Designing a nanobody against a DUF370 protein

The target is a DUF370 domain-containing protein from Bacillota.

Target sequence: MFLHLGGDVSVSTKELIAILDMSLTARSGATGEYLKAIREDGLVKDVSGGSPKSIVITDGHVYLSAISPLTLKRRAECGGLPPEGMPEEEV

Starting nanobody, numbered sequentially along the chain: QVQLVESGGGLVQPGGRLRLSCAASGFTGVVLAYQWYRQSPGTERELVAAIPGSVPATDYGDSVKGRFTISRDNAKTTVYLEMNSLKPEDTATYYCSAPDISRDYWGRGTQVTVSS

In silico complex, binder last:
Amino acid sequence: MFLHLGGDVSVSTKELIAILDMSLTARSGATGEYLKAIREDGLVKDVSGGSPKSIVITDGHVYLSAISPLTLKRRAECGGLPPEGMPEEEV
Amino acid sequence: QVQLVESGGGLVQPGGRLRLSCAASGFTGVVLAYQWYRQSPGTERELVAAIPGSVPATDYGDSVKGRFTISRDNAKTTVYLEMNSLKPEDTATYYCSAPDISRDYWGRGTQVTVSS
């Protein structure tokens, strides 16, 4: 099962570790320190086109996605598809 | 070349106000956040305020919450710090910082002095 993150990028839901809100980059704390460390290894990839809303942590990479954390979490729970009757949303 | 240029610092009396500006230019990657730090001699830099690069959330250090406001003008890529009800304890060099997906960038700082 795959979760689409934007652009040409999808990840296996089996590899998915966490979906975090981009607001966490403003805070000094564990998330910020983690991103700075993993960034140095070249493992952070922007797939948002420059305006990320979500930080998607997987086994191999961390992705910055323009799709909101709520939308991505809903899709991951529904097998990667949008919930029935709901358009793709930014939350 | 990435540049962060602070301005708006100065000398002000207790209870006064200042507005700092940080003009950001030259970024080619995604900016994770714009941040204001401050540092007094002999102390570590402390986070004062932050705003993410792409979402409208803000965060503040406890000592400035309710008195300082961070904002961003995306059209100009300029970040502001509105500083109200200034106290002698707010005296410091204020630095703009902007981590992107590759590294941290820092401005040279602007001095704020709160003294009678």

All structures here are modeled, and the binding outcomes drawn from them are predictions, not measurements.

Is it bad news to give the starting binder p.Val30Thr, p.Ala33Val and p.Ser54Phe? On the target, Val30 (CDR1) rests against Asp46, Gly50, Pro52 and Leu64, Ala33 grazes Thr25, and Ser54 (CDR2) touches Ser51 and hydrogen-bonds to the Pro52 backbone. Yes, predicted binding falls sharply, so the start remains the incumbent. No reliable pose emerges, perhaps partly because phenylalanine lacks serine's hydroxyl.

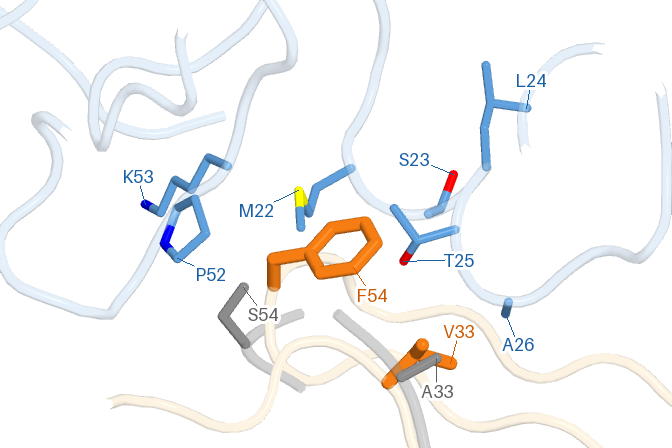
Replacements p.Ser54Phe and p.Ala33Val are overlaid on the earlier pose near target Thr25 and Pro52, with old side chains gray, new ones orange and target residues blue. Only one of the repeated predictions is pictured each time, with dashes for its possible hydrogen bonds; the text goes by what most predictions agree on, which may be fewer bonds.

Where does a design with p.Val55Ala, p.Arg103Tyr and p.Asp104Asn stand? Val55 contacts the target's Met22, Ser23 and Lys53, while in CDR3, Arg103 brushes its Arg39 and Asp104 forms salt bridges with Lys36 and Arg39. Far behind the incumbent, by prediction. Its placement is uncertain, but neutral asparagine cannot keep those salt bridges, a plausible cost.

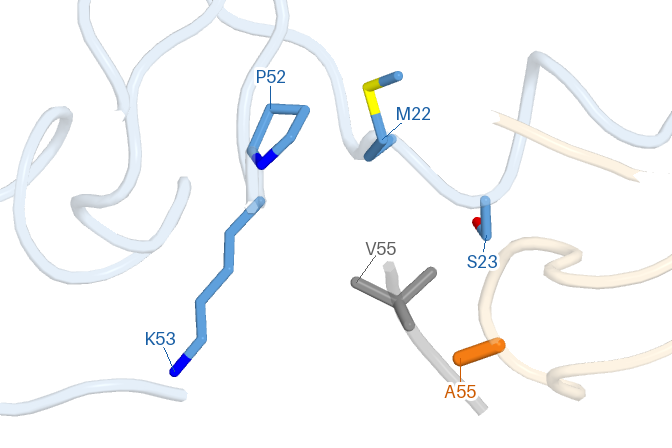
Replacement p.Val55Ala is overlaid on the earlier pose near target Met22 and Ser23.

Are p.Ile51Asn, p.Pro99Val and p.Ile101Val worth making? Ile51 and Pro99 only skim the target's Ala26 and Arg39, respectively, and Ile101 leans on its Val44. Probably not, as a large loss of binding is predicted. The model finds no convincing pose; a shorter side chain at 101 might reach Val44 less well.

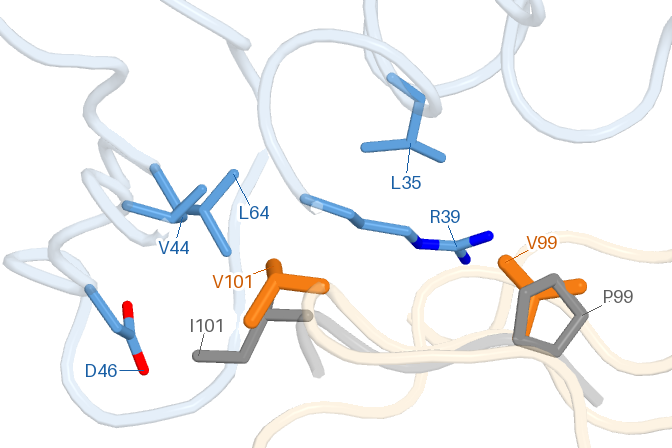
Replacements p.Ile101Val and p.Pro99Val appear with target Arg39 and Val44.

Would p.Val55Pro, p.Ser102Tyr and p.Asp104Trp tighten or loosen the grip? Val55 lies against target Met22, Ser23 and Lys53, Ser102 grazes Arg39, and Asp104 pairs with Lys36 and Arg39. Loosen it greatly, the model predicts. With no dependable pose, the lost negative charge is one suspect and proline's constraint on CDR2 another.

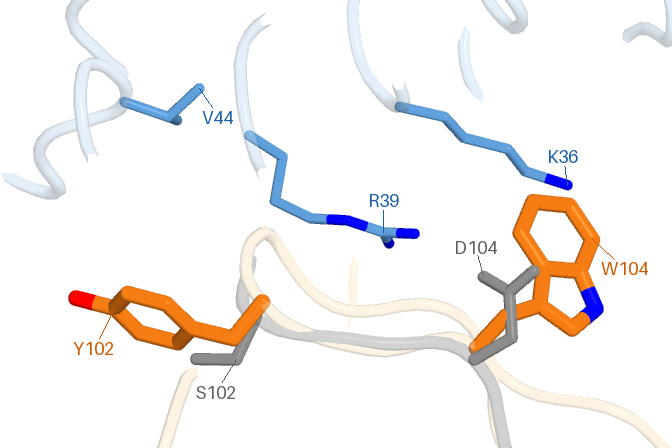
Replacements p.Asp104Trp and p.Ser102Tyr are overlaid on the earlier pose beside target Lys36 and Arg39.

Do p.Pro52Ser, p.Val55Thr and p.Arg103Asp spell trouble? The binder's Pro52 sits against target Ser23 and Ala26, Val55 meets Met22, Ser23 and Lys53, and Arg103 hardly reaches Arg39. No, predicted binding improves, and this design becomes the incumbent. Ser52 hydrogen-bonds to target Thr25 and the Met22 backbone, Thr55 keeps Met22 and Ser23, and Asp103 makes a backbone hydrogen bond to Arg39. Binder Leu47 also gains contact with target Ser28. The new bonds and an acid near a basic patch may both help, though no replacement is tested alone.

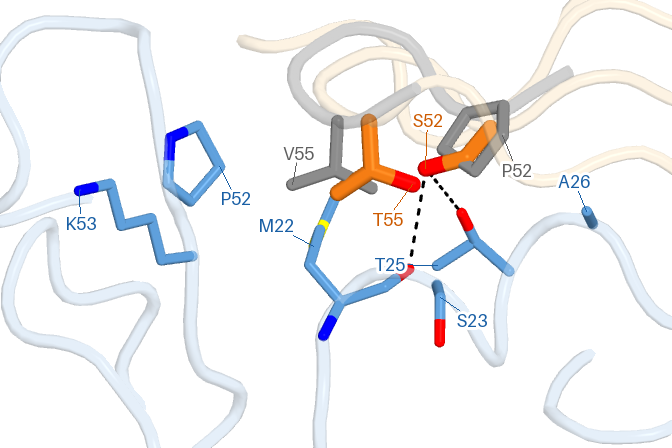
Replacements p.Pro52Ser and p.Val55Thr appear with target Met22, Ser23 and Thr25.

How does a design carrying p.Ile51Val, p.Ser52Trp and p.Ser102Ala compare? Ser52 bonds to target Met22 and Thr25, whereas Ile51 and Ser102 just brush Ala26 and Arg39. It is predicted to trail the incumbent badly. No pose is trustworthy, and tryptophan may simply be too large for serine's place against the target helix.

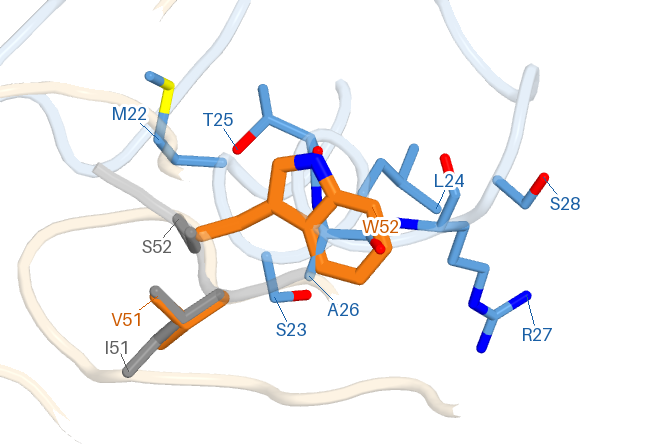
Replacements p.Ser52Trp and p.Ile51Val are overlaid on the earlier pose by target Met22, Thr25 and Ala26.

Would p.Ile51Leu, p.Ser52Met and p.Asp103Thr pay off? Ile51 skims target Ala26, Ser52 hydrogen-bonds to Met22 and Thr25, and Asp103 has its backbone bond to Arg39. Probably not, since binding is expected to drop steeply. The complex is unsettled; methionine adds length without a hydroxyl, and threonine removes a charge, either of which could matter.

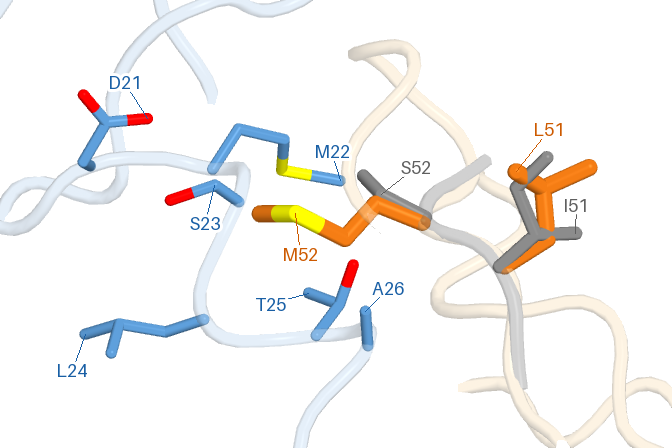
Replacements p.Ser52Met and p.Ile51Leu are overlaid on the earlier pose by target Met22, Thr25 and Ala26.

What do p.Leu32Phe, p.Ser54Glu and p.Ser102Val do to the grip? Leu32 touches target Thr25 and Leu35, with a backbone hydrogen bond to Thr25; Ser54 bonds to target Pro52, and Ser102 grazes Arg39. They weaken it severely in the prediction. The binder finds no clear position, possibly because larger side chains crowd these close contacts.

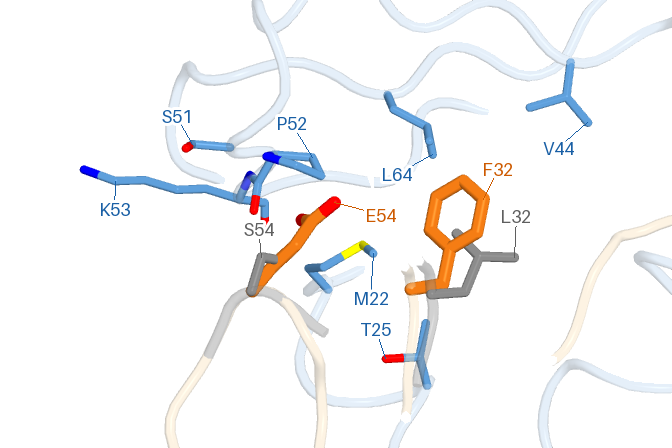
Replacements p.Leu32Phe and p.Ser54Glu are overlaid on the earlier pose near target Thr25 and Pro52.

Are p.Tyr34Phe, p.Gln35Phe and p.Pro99Tyr bad news? Tyr34 and Gln35 have no lasting target contact, and Pro99 only skims Arg39. No, they are good news for predicted binding, and all three pass into the new incumbent. Tyr99 rests on target Lys36, Phe35 brushes Thr25, and Phe34 still makes no steady contact. Binder Ala57, Thr58 and Asp59 pick up target Arg27, while Val30 loses Asp46 and Leu64, Leu32 loses Leu35, and Ser52's hydrogen bonds fade. An aromatic ring suits lysine's long side chain, but the gain could equally come from this wider rearrangement.

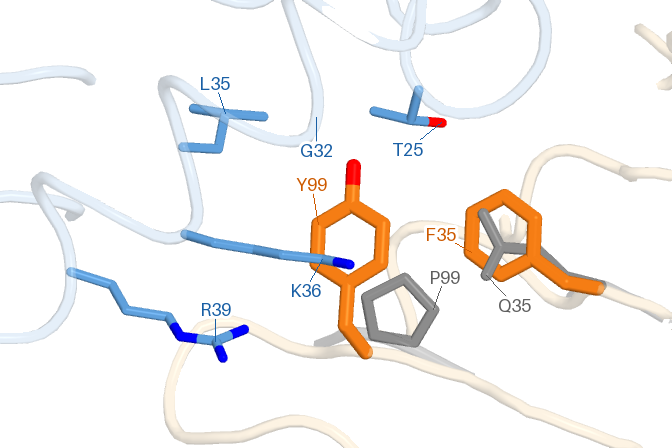
Replacements p.Pro99Tyr and p.Gln35Phe appear with target Thr25, Lys36 and Arg39.

Where do p.Leu32Trp, p.Asp100Trp and p.Asp103Gln leave the binder? Leu32 touches and bonds to target Thr25, and both aspartates make backbone hydrogen bonds to Arg39. Far below the incumbent in predicted binding. No credible pose forms. Backbone bonds need no particular side chain, so added bulk or the loss of two acids seems the likelier cause.

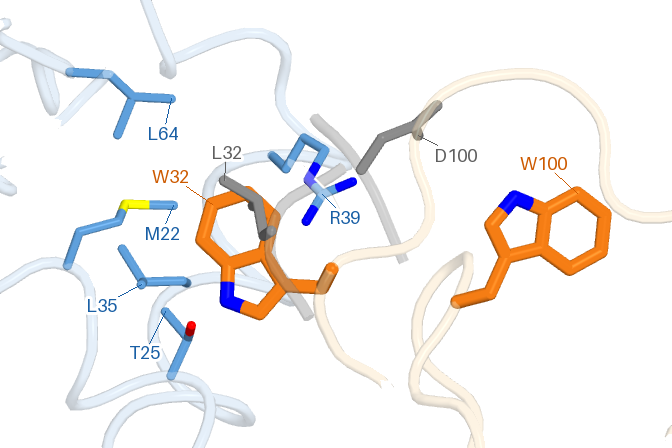
Replacements p.Leu32Trp and p.Asp100Trp appear with target Thr25 and Arg39.

Is there anything to gain from p.Phe35Gln, p.Ser52Pro and p.Ser102Gly? Contacts here are all faint: Phe35 with target Thr25, Ser52 with Met22, Thr25 and Ala26, and Ser102 with Arg39. Probably not; much weaker binding is predicted. The pose is unresolved, and such light contacts explain little. Two replacements restore starting residues, while glycine could make CDR3 floppier.

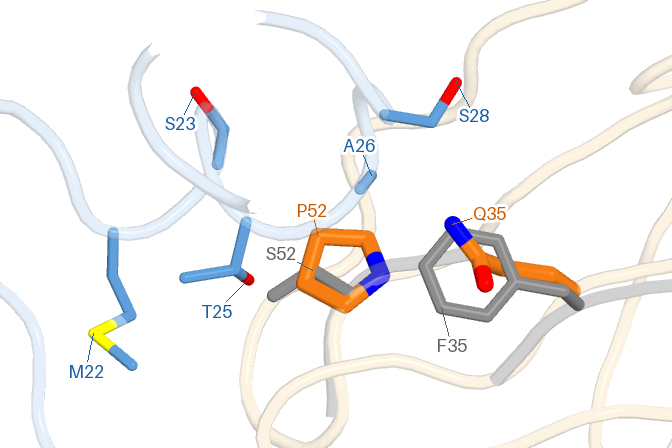
Replacements p.Ser52Pro and p.Phe35Gln appear with target Met22, Thr25 and Ala26.

Would the hold be firmer or looser with p.Ser52Phe, p.Thr55Asn and p.Ala57Leu? Ser52 skims target Met22, Thr25 and Ala26, Thr55 touches Met22, and Ala57 nestles against Ser23 and Arg27. Much looser, according to the model. It cannot place the binder reliably, which would fit a CDR2 surface with little room for larger residues.

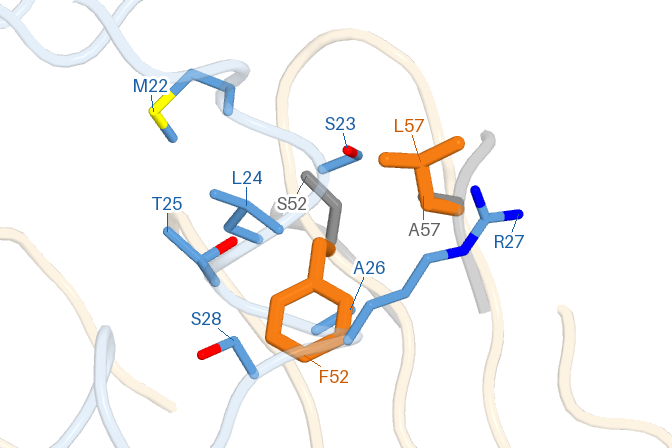
Replacements p.Ser52Phe and p.Ala57Leu are overlaid on the earlier pose along target Ser23, Ala26 and Arg27.

Do p.Thr58Leu, p.Tyr99Trp and p.Asp104Thr harm binding? Thr58 makes a backbone hydrogen bond to target Arg27, Tyr99 lies on Lys36, and Asp104 pairs with Lys36 and Arg39. Yes, heavily, in the prediction. No firm pose results, and losing the salt bridges is again a reasonable explanation, though not an isolated one.

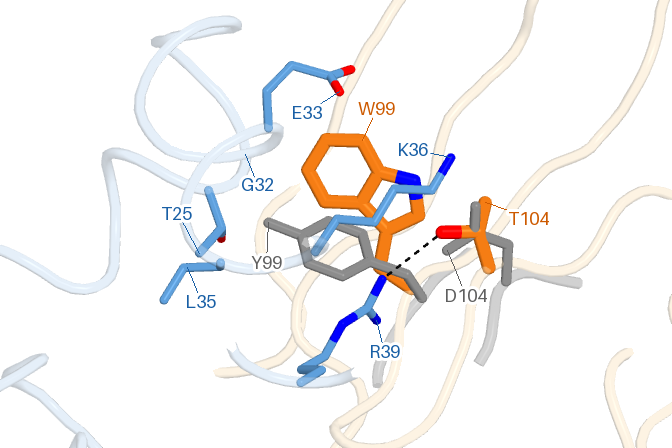
Replacements p.Tyr99Trp and p.Asp104Thr appear with target Lys36 and Arg39.

How does a design with p.Ser54Asp, p.Tyr99Asp and p.Asp104Arg rank? Ser54 bonds to the backbone of target Pro52, Tyr99 contacts Lys36, and Asp104 bridges Lys36 and Arg39. Well behind the incumbent, with a large predicted loss. The docking is uncertain, but arginine at 104 would probably repel both basic partners, and an acid at 99 does not rescue the design.

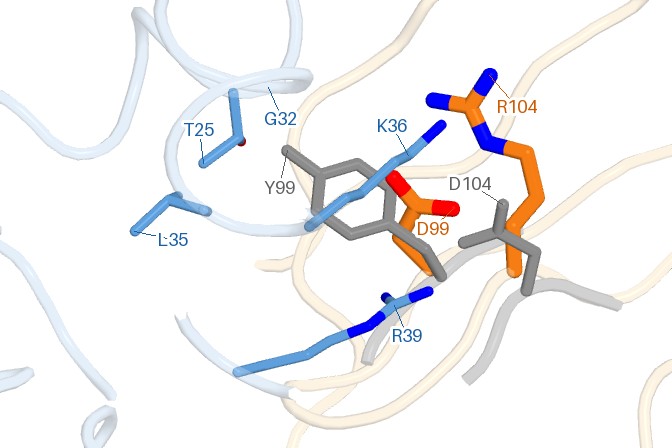
Replacements p.Asp104Arg and p.Tyr99Asp are overlaid on the earlier pose facing target Lys36 and Arg39.

Are p.Ala33Gly, p.Tyr99Arg and p.Asp103Phe worthwhile? Ala33 now rests on target Thr25, Tyr99 on Lys36, and Asp103 has a backbone bond to Arg39. Probably not, as computed binding plunges. No stable placement is found. Glycine gives up a methyl group, and the other two make CDR3 more positive beside a positive patch, which may compound the damage.

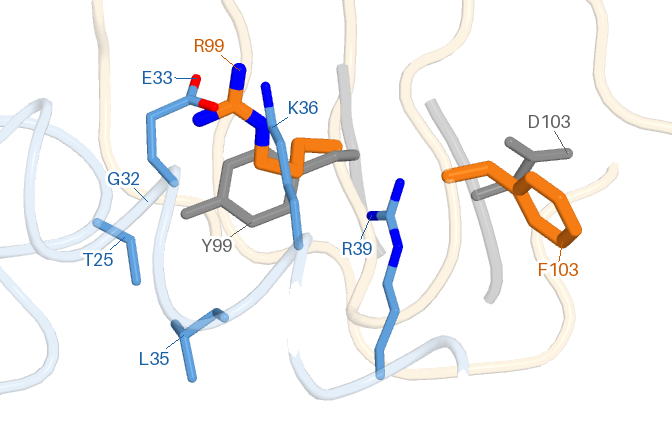
Replacements p.Tyr99Arg and p.Asp103Phe are overlaid on the earlier pose near target Lys36 and Arg39.

Would p.Val30Asn, p.Ala57Lys and p.Ser102Pro strengthen or weaken the hold? Val30 touches target Gly50 and Pro52, Ala57 meets Ser23 and Arg27, and Ser102 grazes Arg39. Weaken it greatly, by prediction. The pose is in doubt; lysine could crowd and repel Arg27, and proline might distort CDR3.

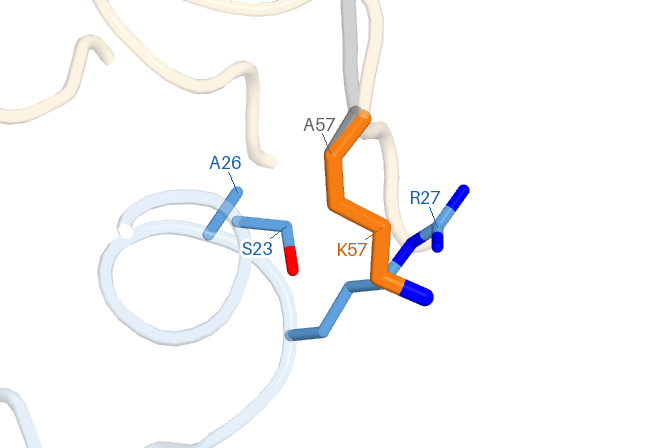
Replacement p.Ala57Lys is overlaid on the earlier pose beside target Ser23 and Arg27.

Is the combination of p.Phe34Tyr, p.Tyr99Trp and p.Asp103Arg bad news? Phe34 has no steady target contact, Tyr99 leans on Lys36, and Asp103 makes a backbone bond to Arg39. Yes, predicted binding is far poorer. Yet Trp99 spreads across target Thr25, Gly32, Leu35 and Lys36, and Arg103 keeps the backbone bond. Tyr34 stays out of contact, and binder Leu32 stops packing against Thr25. Tryptophan may displace that leucine, or the charge reversal may hurt; either way, a broader contact is no guarantee of a better design.

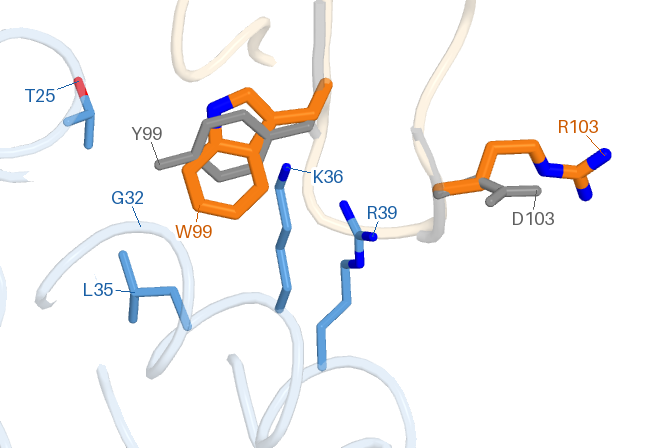
Replacements p.Tyr99Trp and p.Asp103Arg appear with target Thr25, Leu35, Lys36 and Arg39.

Where does a design with p.Phe35Leu, p.Ser54Gln and p.Asp104Tyr stand? Phe35 brushes target Thr25, Ser54 bonds to target Pro52, and Asp104 pairs with Lys36 and Arg39. Far behind the incumbent in the prediction. No convincing pose appears, plausibly because tyrosine cannot form the salt bridges and glutamine outgrows serine's site.

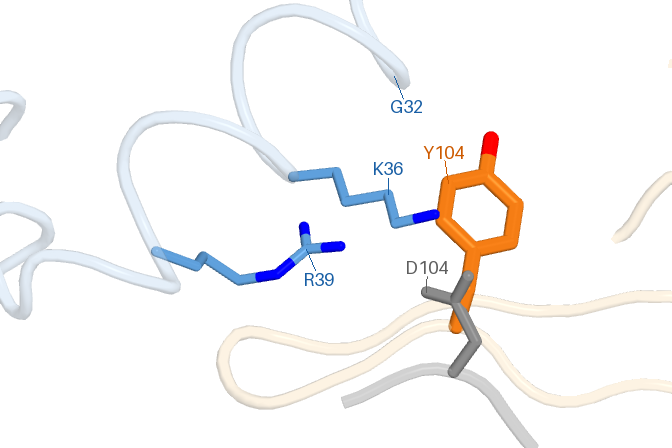
Replacement p.Asp104Tyr appears with target Gly32, Lys36 and Arg39.

The best design overall carries p.Tyr34Phe, p.Gln35Phe, p.Pro52Ser, p.Val55Thr, p.Pro99Tyr and p.Arg103Asp. It is predicted to bind far better than the start, with moderate confidence in its interface.

Its sequence: QVQLVESGGGLVQPGGRLRLSCAASGFTGVVLAFFWYRQSPGTERELVAAISGSTPATDYGDSVKGRFTISRDNAKTTVYLEMNSLKPEDTATYYCSAYDISDDYWGRGTQVTVSS

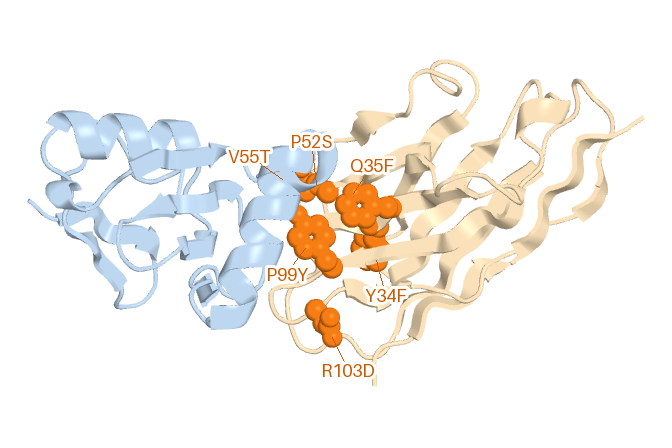
The whole final complex shows the target in pale blue, the binder in pale orange and the side chains that differ from the start as orange spheres.

What does this target want from a binder? Because replacements always come in threes, each preference is an inference. The predictions favor an acidic CDR3 facing target Lys36 and Arg39: Asp104 for salt bridges, Asp100 and Asp103 alongside with backbone bonds, Tyr99 against Lys36, and hydrophobic Ile101 on target Val44. Along the target's Met22 to Arg27 stretch, they favor compact binder residues, namely Ala33, Ala50, Ser52, Thr55 and Ala57, with Leu32 at Thr25 and Thr58 and Asp59 at Arg27. At the target's Pro52 loop, they favor nonpolar Val30 and small, hydrogen-bonding Ser54.

The predictions argue against removing the acid at binder position 104, adding positive charge near the target's basic residues, and putting bulky side chains at 32, 52, 54 or 57. Even the lightly touching Ile51 and Ser102 seem best left alone, since every design that replaces either is predicted to bind far worse.